Target: a bacterial BrnT family toxin.

Target sequence: MNKLEFTWDSQKAESNIQKHGISFEEAKSAFIDDNARLIYDPDHSQDEDRFILLGISVYYRLLVVCHCYRENDAIIRIISARKANKLEHKQYQEFL

Starting antibody Fv, numbered sequentially along each chain: VH: QVQLQQSGPRLVRPSQTLSLTCAISGDSVSKKYVSWSWIRQSPSRGLEWLGRTHYNNEWYNDYAVSVKSRITVNPDTSRNQFTLQLNSVTPEDTALYYCARREFDKKVGIDEPFEYWGQGTLVTVSS VL: QSALTQPASVSGSPGQSITISCTGTSSNLGDYSFVNWYQQHPDKAPKVLLYEVDKRPSGVSSRFSGSKSGNTASLTISGLQAEDQADYHCSSEDDNDLAVFGGGTKLTVL

Here is the predicted structure of the unmutated complex.
């Protein structure tokens, strides 16, 4: 059972599948990764603080999940998700 | 060490279901961070990955687009094996079928190459 | 056809170097793709030759090397020997991290 609460825009979720081939439902599963890395994303935090989760999904692939927090940090809002690139794979490895 | 032993019929008639079994020794079919695949080989198409099953607290499957409407890959934990079921076969499904195992390296987040293969089963689809 | 394109055959003489190409698209063989190579002798299952573009498993001769540029991966075999006569397959992953293979290359050592 997932203890975290999530929200997202349904049109963004559909667009993300078309652009990146990743559903937000899969992206949600990456938050369960005990070794996931959380990175503050200052380049996209102009209107609100945005973060990058680097985590392994239930389908055994490393994802980059752009998100923010809502309701006094009780809810995670997923903004975008994609497969990690080679540099991000190295970043994930180096945190271990 | 890990060994994969295949079994199943070698001749299947068109429109029937192709069924193959891959028995595993030296490992568990439900081991985390491991996937169990079927791969076939023909002179015209070379090696072709068909699908996989893996356990990550639940069972998950992925299938190649080319066969997704006809394929099922099922684990059998009680017999420590996994099976291929390919429905509605045609002569174009004639191939040498392999089962194969690859690990997922959770520290890097990538699939390792297919290190373990079954012995291969040549299946002919013909009237 | 195959998701990755390889030449159907390549030949060389003992002692020469040869290169086998493997070409895909930006989605299955691009900047962030990990390419594997398999060697297959007659009546045998494929065996890992190279992984992650250029890494060799223990027991694989340093005569085998790999590289990748653009959407093309290359396997180079230097100092050809008779036992190198085999089929060679490249592999990568598609947009969903699912395995894809090249059509295979038959290497003949003359």
């Amino acid at each position: 059972m997932n203890k975290l609460e999530f929200t997202w825009d349904s049109q963004k979720a559909e667009s993300n599948i078309q652009k990146h081939g990743i559903s937000f439902e899969e992206a949600k599963s990456a938050f369960i990764d005990d070794n996931a890395r959380l990175i503050y994303d200052p380049d996209h935090s102009q209107d609100e603080d945005r973060f990058i989760l680097l985590g392994i999904s239930v389908y055994y692939r490393l994802l980059v999940v752009c998100h923010c927090y809502r309701e006094n940090d009780a809810i995670i809002r997923i903004i975008s998700a994609r497969k990690a690139n080679k540099l991000e794979h190295k970043q994930y490895q180096e945190f271990l | 060490q890990v060994q994969l032993q295949q079994s199943g019929p070698r001749l299947v008639r068109p429109s029937q279901t192709l069924s193959l079994t891959c028995a595993i020794s030296g490992d568990s079919v439900s081991k985390k961070y491991v996937s169990w695949s079927w791969i076939r080989q023909s002179p015209s198409r070379g090696l072709e990955w068909l699908g996989r099953t893996h356990y990550n607290n639940e069972w998950y499957n992925d299938y190649a687009v080319s066969v997704k409407s006809r394929i099922t890959v099922n684990p059998d934990t009680s017999r420590n094996q996994f099976t291929l079921q390919l429905n509605s076969v045609t002569p174009e499904d004639t191939a040498l079928y392999y089962c194969a195992r690859r690990e997922f390296d959770k520290k890097v987040g990538i699939d390792e190459p297919f290190e373990y293969w079954g012995q291969g089963t040549l299946v002919t689809v013909s009237s | 056809q195959s998701a990755l394109t390889q030449p159907a055959s390549v030949s060389g003489s003992p002692g020469q170097s040869i290169t086998i190409s493997c070409t895909g698209t930006s989605s299955n063989l691009g900047d962030y793709s990990f390419v594997n190579w398999y060697q297959q002798h007659p009546d045998k299952a494929p065996k890992v030759l190279l992984y992650e573009v250029d890494k060799r498993p223990s027991g694989v001769s340093s005569r085998f090397s790999g590289s990748k540029s653009g959407n093309t991966a290359s396997l180079t075999i230097s100092g050809l020997q008779a036992e190198d006569q085999a089929d060679y397959h490249c592999s990568s992953e598609d947009d969903n991290d699912l395995a894809v293979f090249g059509g295979g290359t038959k290497l003949t050592v003359l």

All structures, and all verdicts on whether a substitution strengthens, weakens or maintains binding, are computed rather than measured.

## Candidate 1: heavy p.Tyr60Phe

With heavy p.Tyr60Phe in CDR-H2, predicted binding is unchanged. Either ring rests against target loop residues Val58 and Tyr59, so the hydroxyl appears dispensable. Only improvements are carried forward, and the starting design remains the parent sequence.

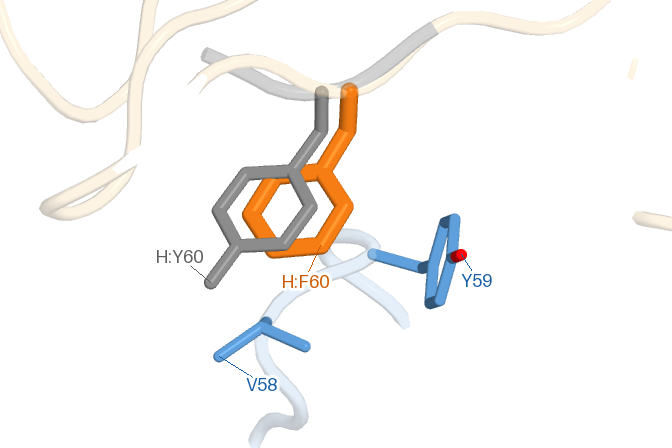
Heavy p.Tyr60Phe with target Val58 and Tyr59, showing the old side chain in gray, the new one in orange and target residues in blue. Only one of the repeated predictions is pictured each time, with dashes for its possible hydrogen bonds; a bond that most other predictions lack is treated as absent in the text.

## Candidate 2: heavy p.Val34Trp

Heavy p.Val34Trp in CDR-H1 is computed to be unfavorable. Valine only grazes target Tyr60, and the tryptophan variant cannot be placed reliably. The large ring may not fit, but there is no dependable structure to confirm this.

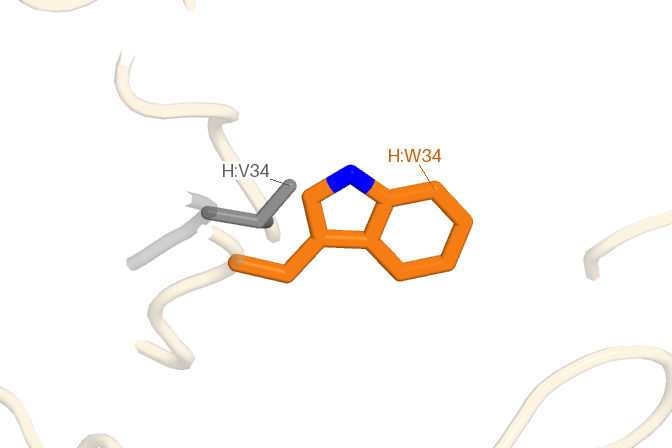
Heavy p.Val34Trp, with no target residue near enough to draw.

## Candidate 3: heavy p.Val34Ile

At the same position, heavy p.Val34Ile leaves predicted binding unchanged. Like valine, isoleucine makes only marginal contact with target Tyr60. The site seems to accept a slightly larger branched side chain without gaining anything from it.

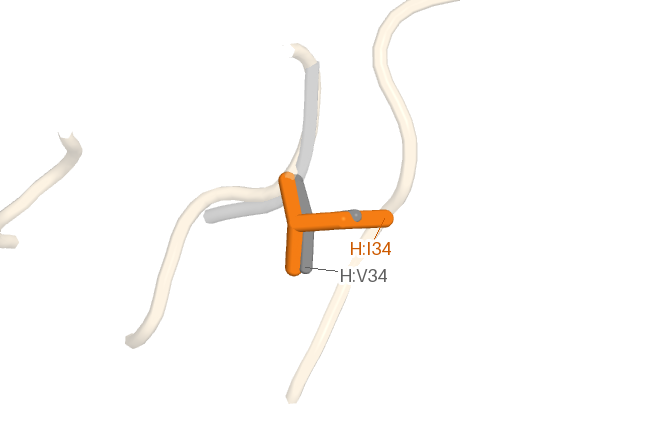
Heavy p.Val34Ile, with no target residue within drawing range.

## Candidate 4: heavy p.Tyr60Asn

The calculation disfavors heavy p.Tyr60Asn in CDR-H2. A short polar side chain probably cannot replace the ring's packing against target Val58 and Tyr59, although the variant's modelled geometry is too uncertain to show this.

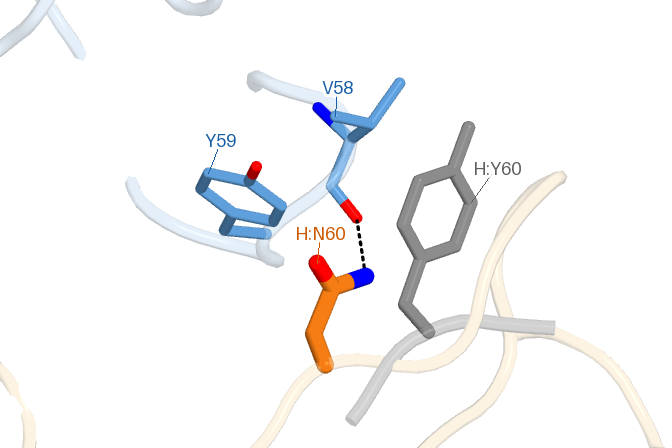
Heavy p.Tyr60Asn with target Val58 and Tyr59.

## Candidate 5: heavy p.Arg52Trp

Heavy p.Arg52Trp in CDR-H2 is computed to be neutral. Arginine donates a hydrogen bond to the backbone of target Tyr59, whereas tryptophan lies against that residue. The two interactions appear to be of similar value, and arginine stays.

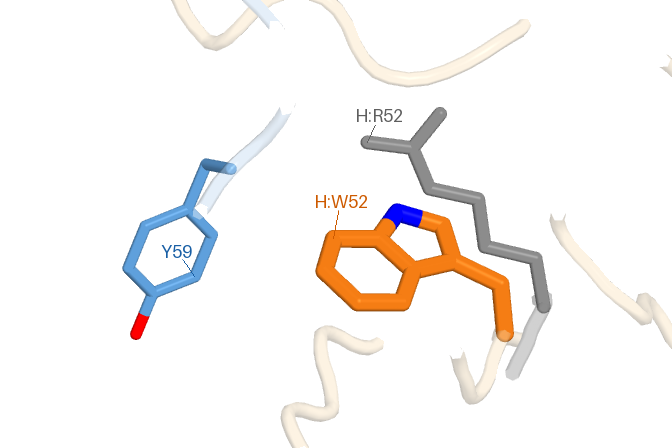
Heavy p.Arg52Trp beside target Tyr59.

## Candidate 6: light p.Val53Asp

Predicted binding is greatly improved by light p.Val53Asp in CDR-L2. Valine has no consistent contact with the target, while aspartate forms a salt bridge with target Lys86, in a helix.

Other light-chain residues also engage. Asp31 gains a hydrogen bond from backbone to backbone with target Lys86, the backbone of Tyr32 bonds to target Lys83, and Phe34 settles against target Lys86. Pairing the charges plausibly secures this whole patch. The substitution enters the parent sequence.

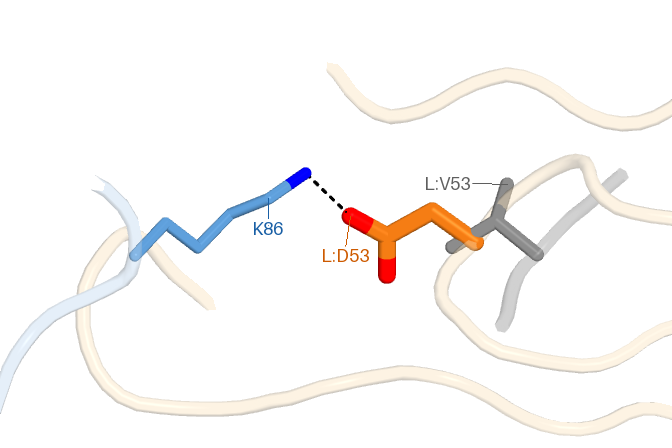
Light p.Val53Asp beside target Lys86.

## Candidate 7: heavy p.Tyr60Arg

Heavy p.Tyr60Arg in CDR-H2 is predicted to destabilize the complex. Arginine keeps contact with target Tyr59 but gives up target Val58. Heavy Arg52 and His54 lose their hydrogen bonds to the backbone of that loop, and heavy His54 no longer lies against target Tyr59. A new salt bridge between light Asp97 and target Arg61 apparently does not compensate.

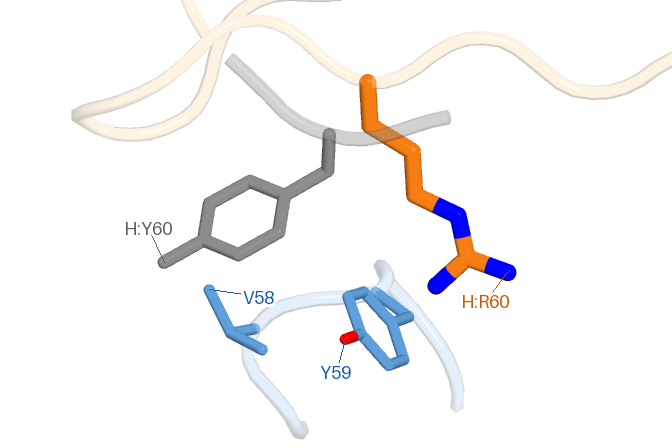
Heavy p.Tyr60Arg with target Val58 and Tyr59.

## Candidate 8: light p.Tyr32Trp

Light p.Tyr32Trp in CDR-L1 reduces predicted binding. Tryptophan still touches target Asn85, but the packing and backbone hydrogen bond that tyrosine makes with target Lys83 disappear. Light Asp31 also loses its backbone bond with target Lys86, suggesting that the bulkier ring shifts the binder loop.

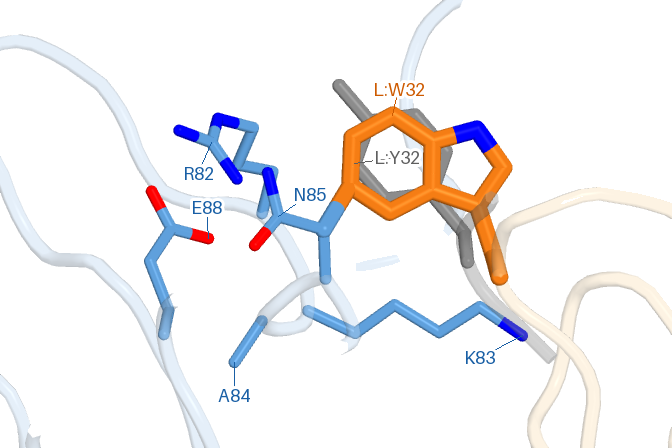
Light p.Tyr32Trp with target Arg82, Lys83, Ala84, Asn85 and Glu88.

## Candidate 9: light p.Phe34Thr

Light p.Phe34Thr in CDR-L1 is strongly disfavored by the calculation. Phenylalanine sits against target helix residues Lys86 and His89, whereas threonine makes no lasting target contact. The backbone bond from light Tyr32 to target Lys83 is lost too. Threonine is probably too short to cover the lysine's hydrocarbon stem and the histidine ring.

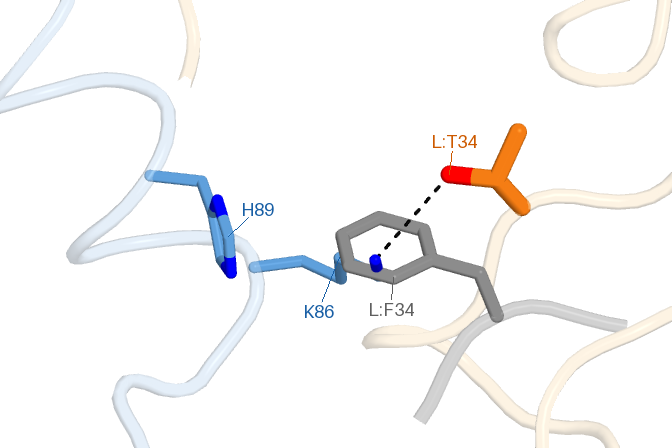
Light p.Phe34Thr with target Lys86 and His89.

## Candidate 10: light p.Phe34Trp

Predicted binding is unchanged by light p.Phe34Trp. Tryptophan preserves the packing against target Lys86 and His89. Taken with the threonine result, this suggests a need for a side chain large enough to reach the helix, which either ring satisfies. Phenylalanine stays.

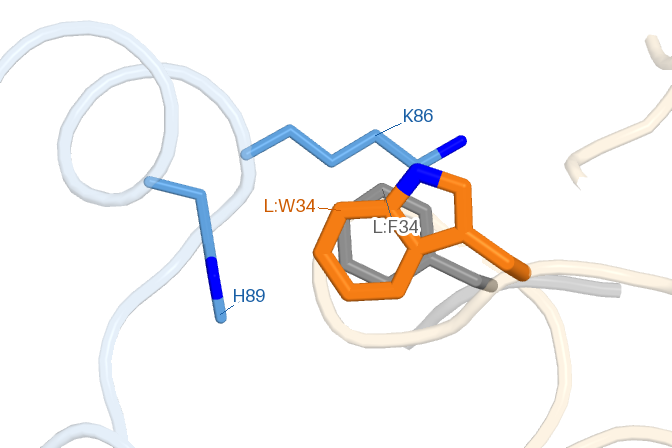
Light p.Phe34Trp with target Lys86 and His89.

## Candidate 11: heavy p.Lys106Val

Heavy p.Lys106Val in CDR-H3 is computed to be highly unfavorable. Lysine only brushes target Ile56, Tyr92 and Leu96, and valine still brushes the first two. Light Tyr32 loses its backbone bond to target Lys83. These small differences do not explain so large an effect, though a β-branched residue might alter the shape of CDR-H3.

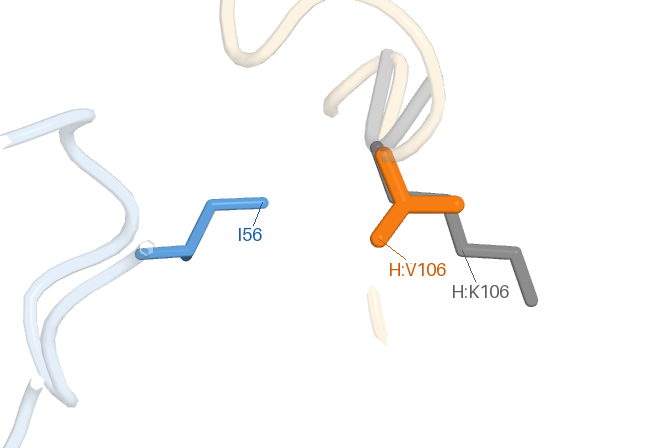
Heavy p.Lys106Val beside target Ile56.

## Candidate 12: heavy p.Asp111Trp

Heavy p.Asp111Trp in CDR-H3 is predicted to stabilize the complex. Aspartate has no regular partner on the target, but tryptophan packs against target Tyr60 and hydrogen-bonds to its backbone. An indole suits both roles, offering a broad face and an NH donor.

Elsewhere, a close approach of like charges between light Lys68 and target Lys86 disappears, which may also help, while heavy Arg52 loses its bond to the target Tyr59 backbone. This candidate becomes the parent sequence.

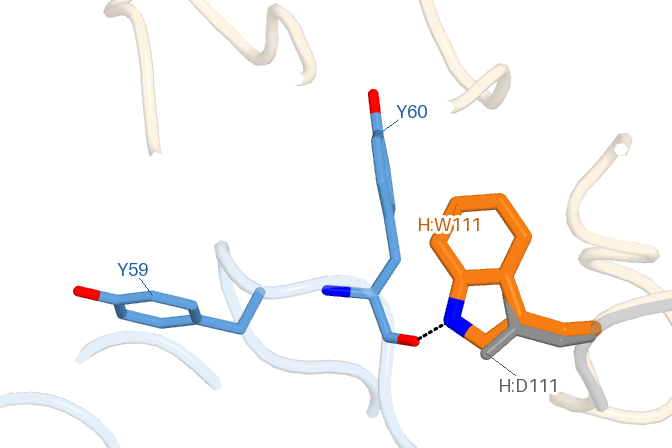
Heavy p.Asp111Trp with target Tyr59 and Tyr60.

## Candidate 13: heavy p.Val108Lys

The calculation neither favors nor disfavors heavy p.Val108Lys in CDR-H3. Both residues bond through their backbone to target His89 and touch target Gln93, so side-chain identity seems to matter little. Hydrogen bonds appear from heavy Arg52 to the target Tyr59 backbone and from light Asn96 to target Arg61, without a net predicted benefit.

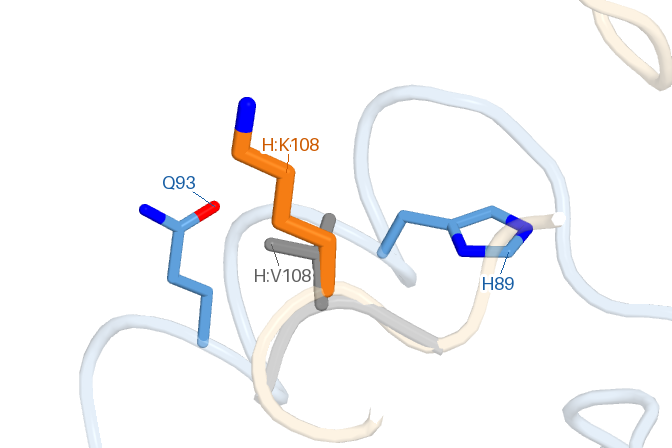
Heavy p.Val108Lys with target His89 and Gln93.

## Candidate 14: heavy p.Tyr55Phe

Heavy p.Tyr55Phe in CDR-H2 leaves predicted binding unchanged. This position hydrogen-bonds to target Tyr60 through its own backbone in both versions, which likely explains why the hydroxyl can be spared.

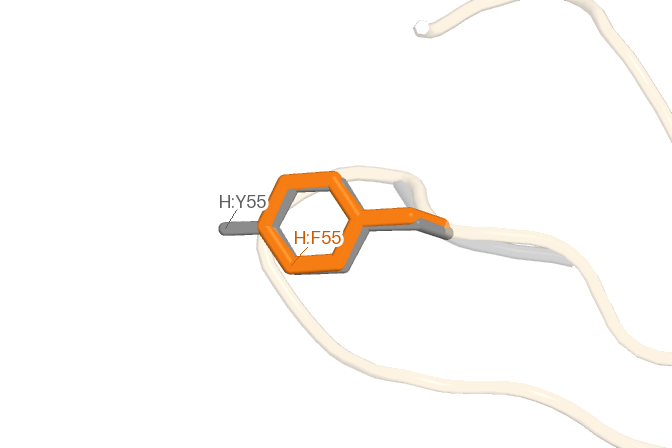
Heavy p.Tyr55Phe, with no target residue near enough to draw.

## Candidate 15: heavy p.His54Val

Heavy p.His54Val in CDR-H2 is favored by the calculation. Histidine bonds to the backbone of target Val58 and contacts target Tyr59 and Tyr60. Valine retains only the last of these, and light Tyr32 loses its backbone bond to target Lys83.

The contacts alone do not account for the gain. A compact nonpolar side chain may simply fit better beside target Tyr60. The substitution joins the parent sequence.

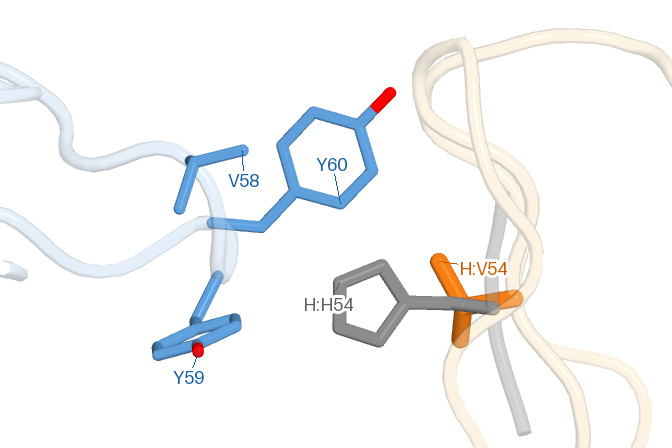
Heavy p.His54Val with target Val58, Tyr59 and Tyr60.

## Candidate 16: heavy p.Asn56Tyr

With heavy p.Asn56Tyr in CDR-H2, predicted binding is reduced. In the parent sequence, asparagine touches target Tyr60 and bonds to the target Val58 backbone, as heavy His54 does in the starting design. Tyrosine contacts both residues but lacks that bond.

Heavy Tyr60 also parts from target Val58, heavy Phe104 parts from target Arg61, and light Asp94 loses a backbone bond to target Lys83. The larger ring may crowd the site.

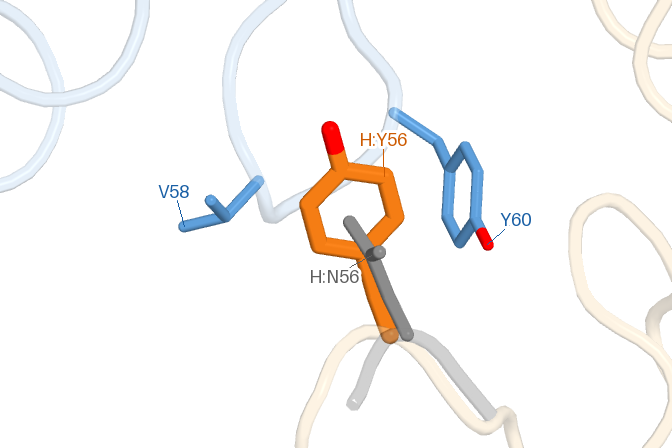
Heavy p.Asn56Tyr with target Val58 and Tyr60.

## Candidate 17: heavy p.Tyr60Arg

On the current parent sequence, heavy p.Tyr60Arg is computed to be neutral. Arginine again keeps target Tyr59 and loses target Val58, and heavy Lys107 loses contact with target Leu96. The heavy Arg52 and His54 interactions disrupted in candidate 7 are already absent, which may be why the substitution is now tolerated. It is not carried forward.

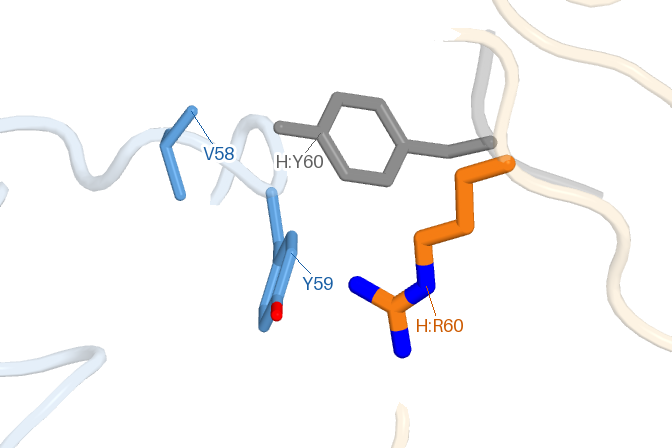
Heavy p.Tyr60Arg beside target Val58 and Tyr59.

## The resulting design

The best design is candidate 15, which combines light p.Val53Asp, heavy p.Asp111Trp and heavy p.His54Val. Its predicted binding is greatly improved over the start, and its interface is modelled with confidence.

Final sequence: VH: QVQLQQSGPRLVRPSQTLSLTCAISGDSVSKKYVSWSWIRQSPSRGLEWLGRTVYNNEWYNDYAVSVKSRITVNPDTSRNQFTLQLNSVTPEDTALYYCARREFDKKVGIWEPFEYWGQGTLVTVSS VL: QSALTQPASVSGSPGQSITISCTGTSSNLGDYSFVNWYQQHPDKAPKVLLYEDDKRPSGVSSRFSGSKSGNTASLTISGLQAEDQADYHCSSEDDNDLAVFGGGTKLTVL

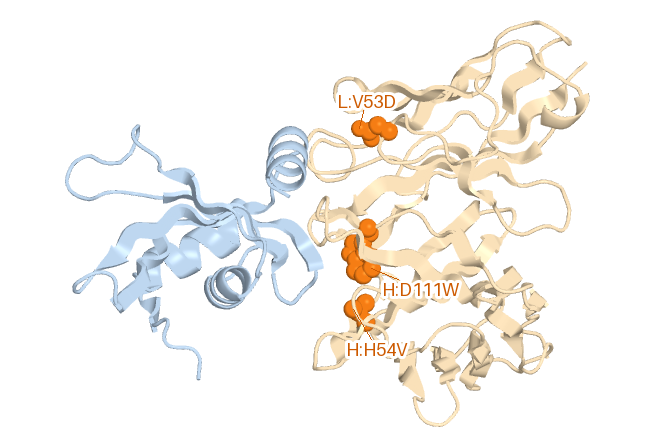
The whole final complex, with the target in pale blue, the binder in pale orange and side chains that differ from the start as orange spheres.

## What the predictions favor

Around target Lys83 to His89, the predictions favor acidic and aromatic light-chain residues. Light Asp53, paired with target Lys86, gives the largest gain, and light Asp97 pairs with target Lys83. Phenylalanine or tryptophan at light 34 covers target Lys86 and His89, while tyrosine is preferred to tryptophan at light 32.

Around target Val58 to Arg61, they favor nonpolar packing supported by hydrogen bonds involving the backbone. Heavy Tyr33, Val54, Phe104 and Trp111 surround target Tyr60, and the small amide of heavy Asn56 bonds to the target Val58 backbone. Tyrosine or phenylalanine suits heavy 60, where tolerance of arginine depends on the surrounding sequence.

The predictions argue most strongly against threonine at light 34 and valine in place of heavy Lys106. They also disfavor tryptophan at heavy 34, tyrosine at heavy 56 and asparagine at heavy 60.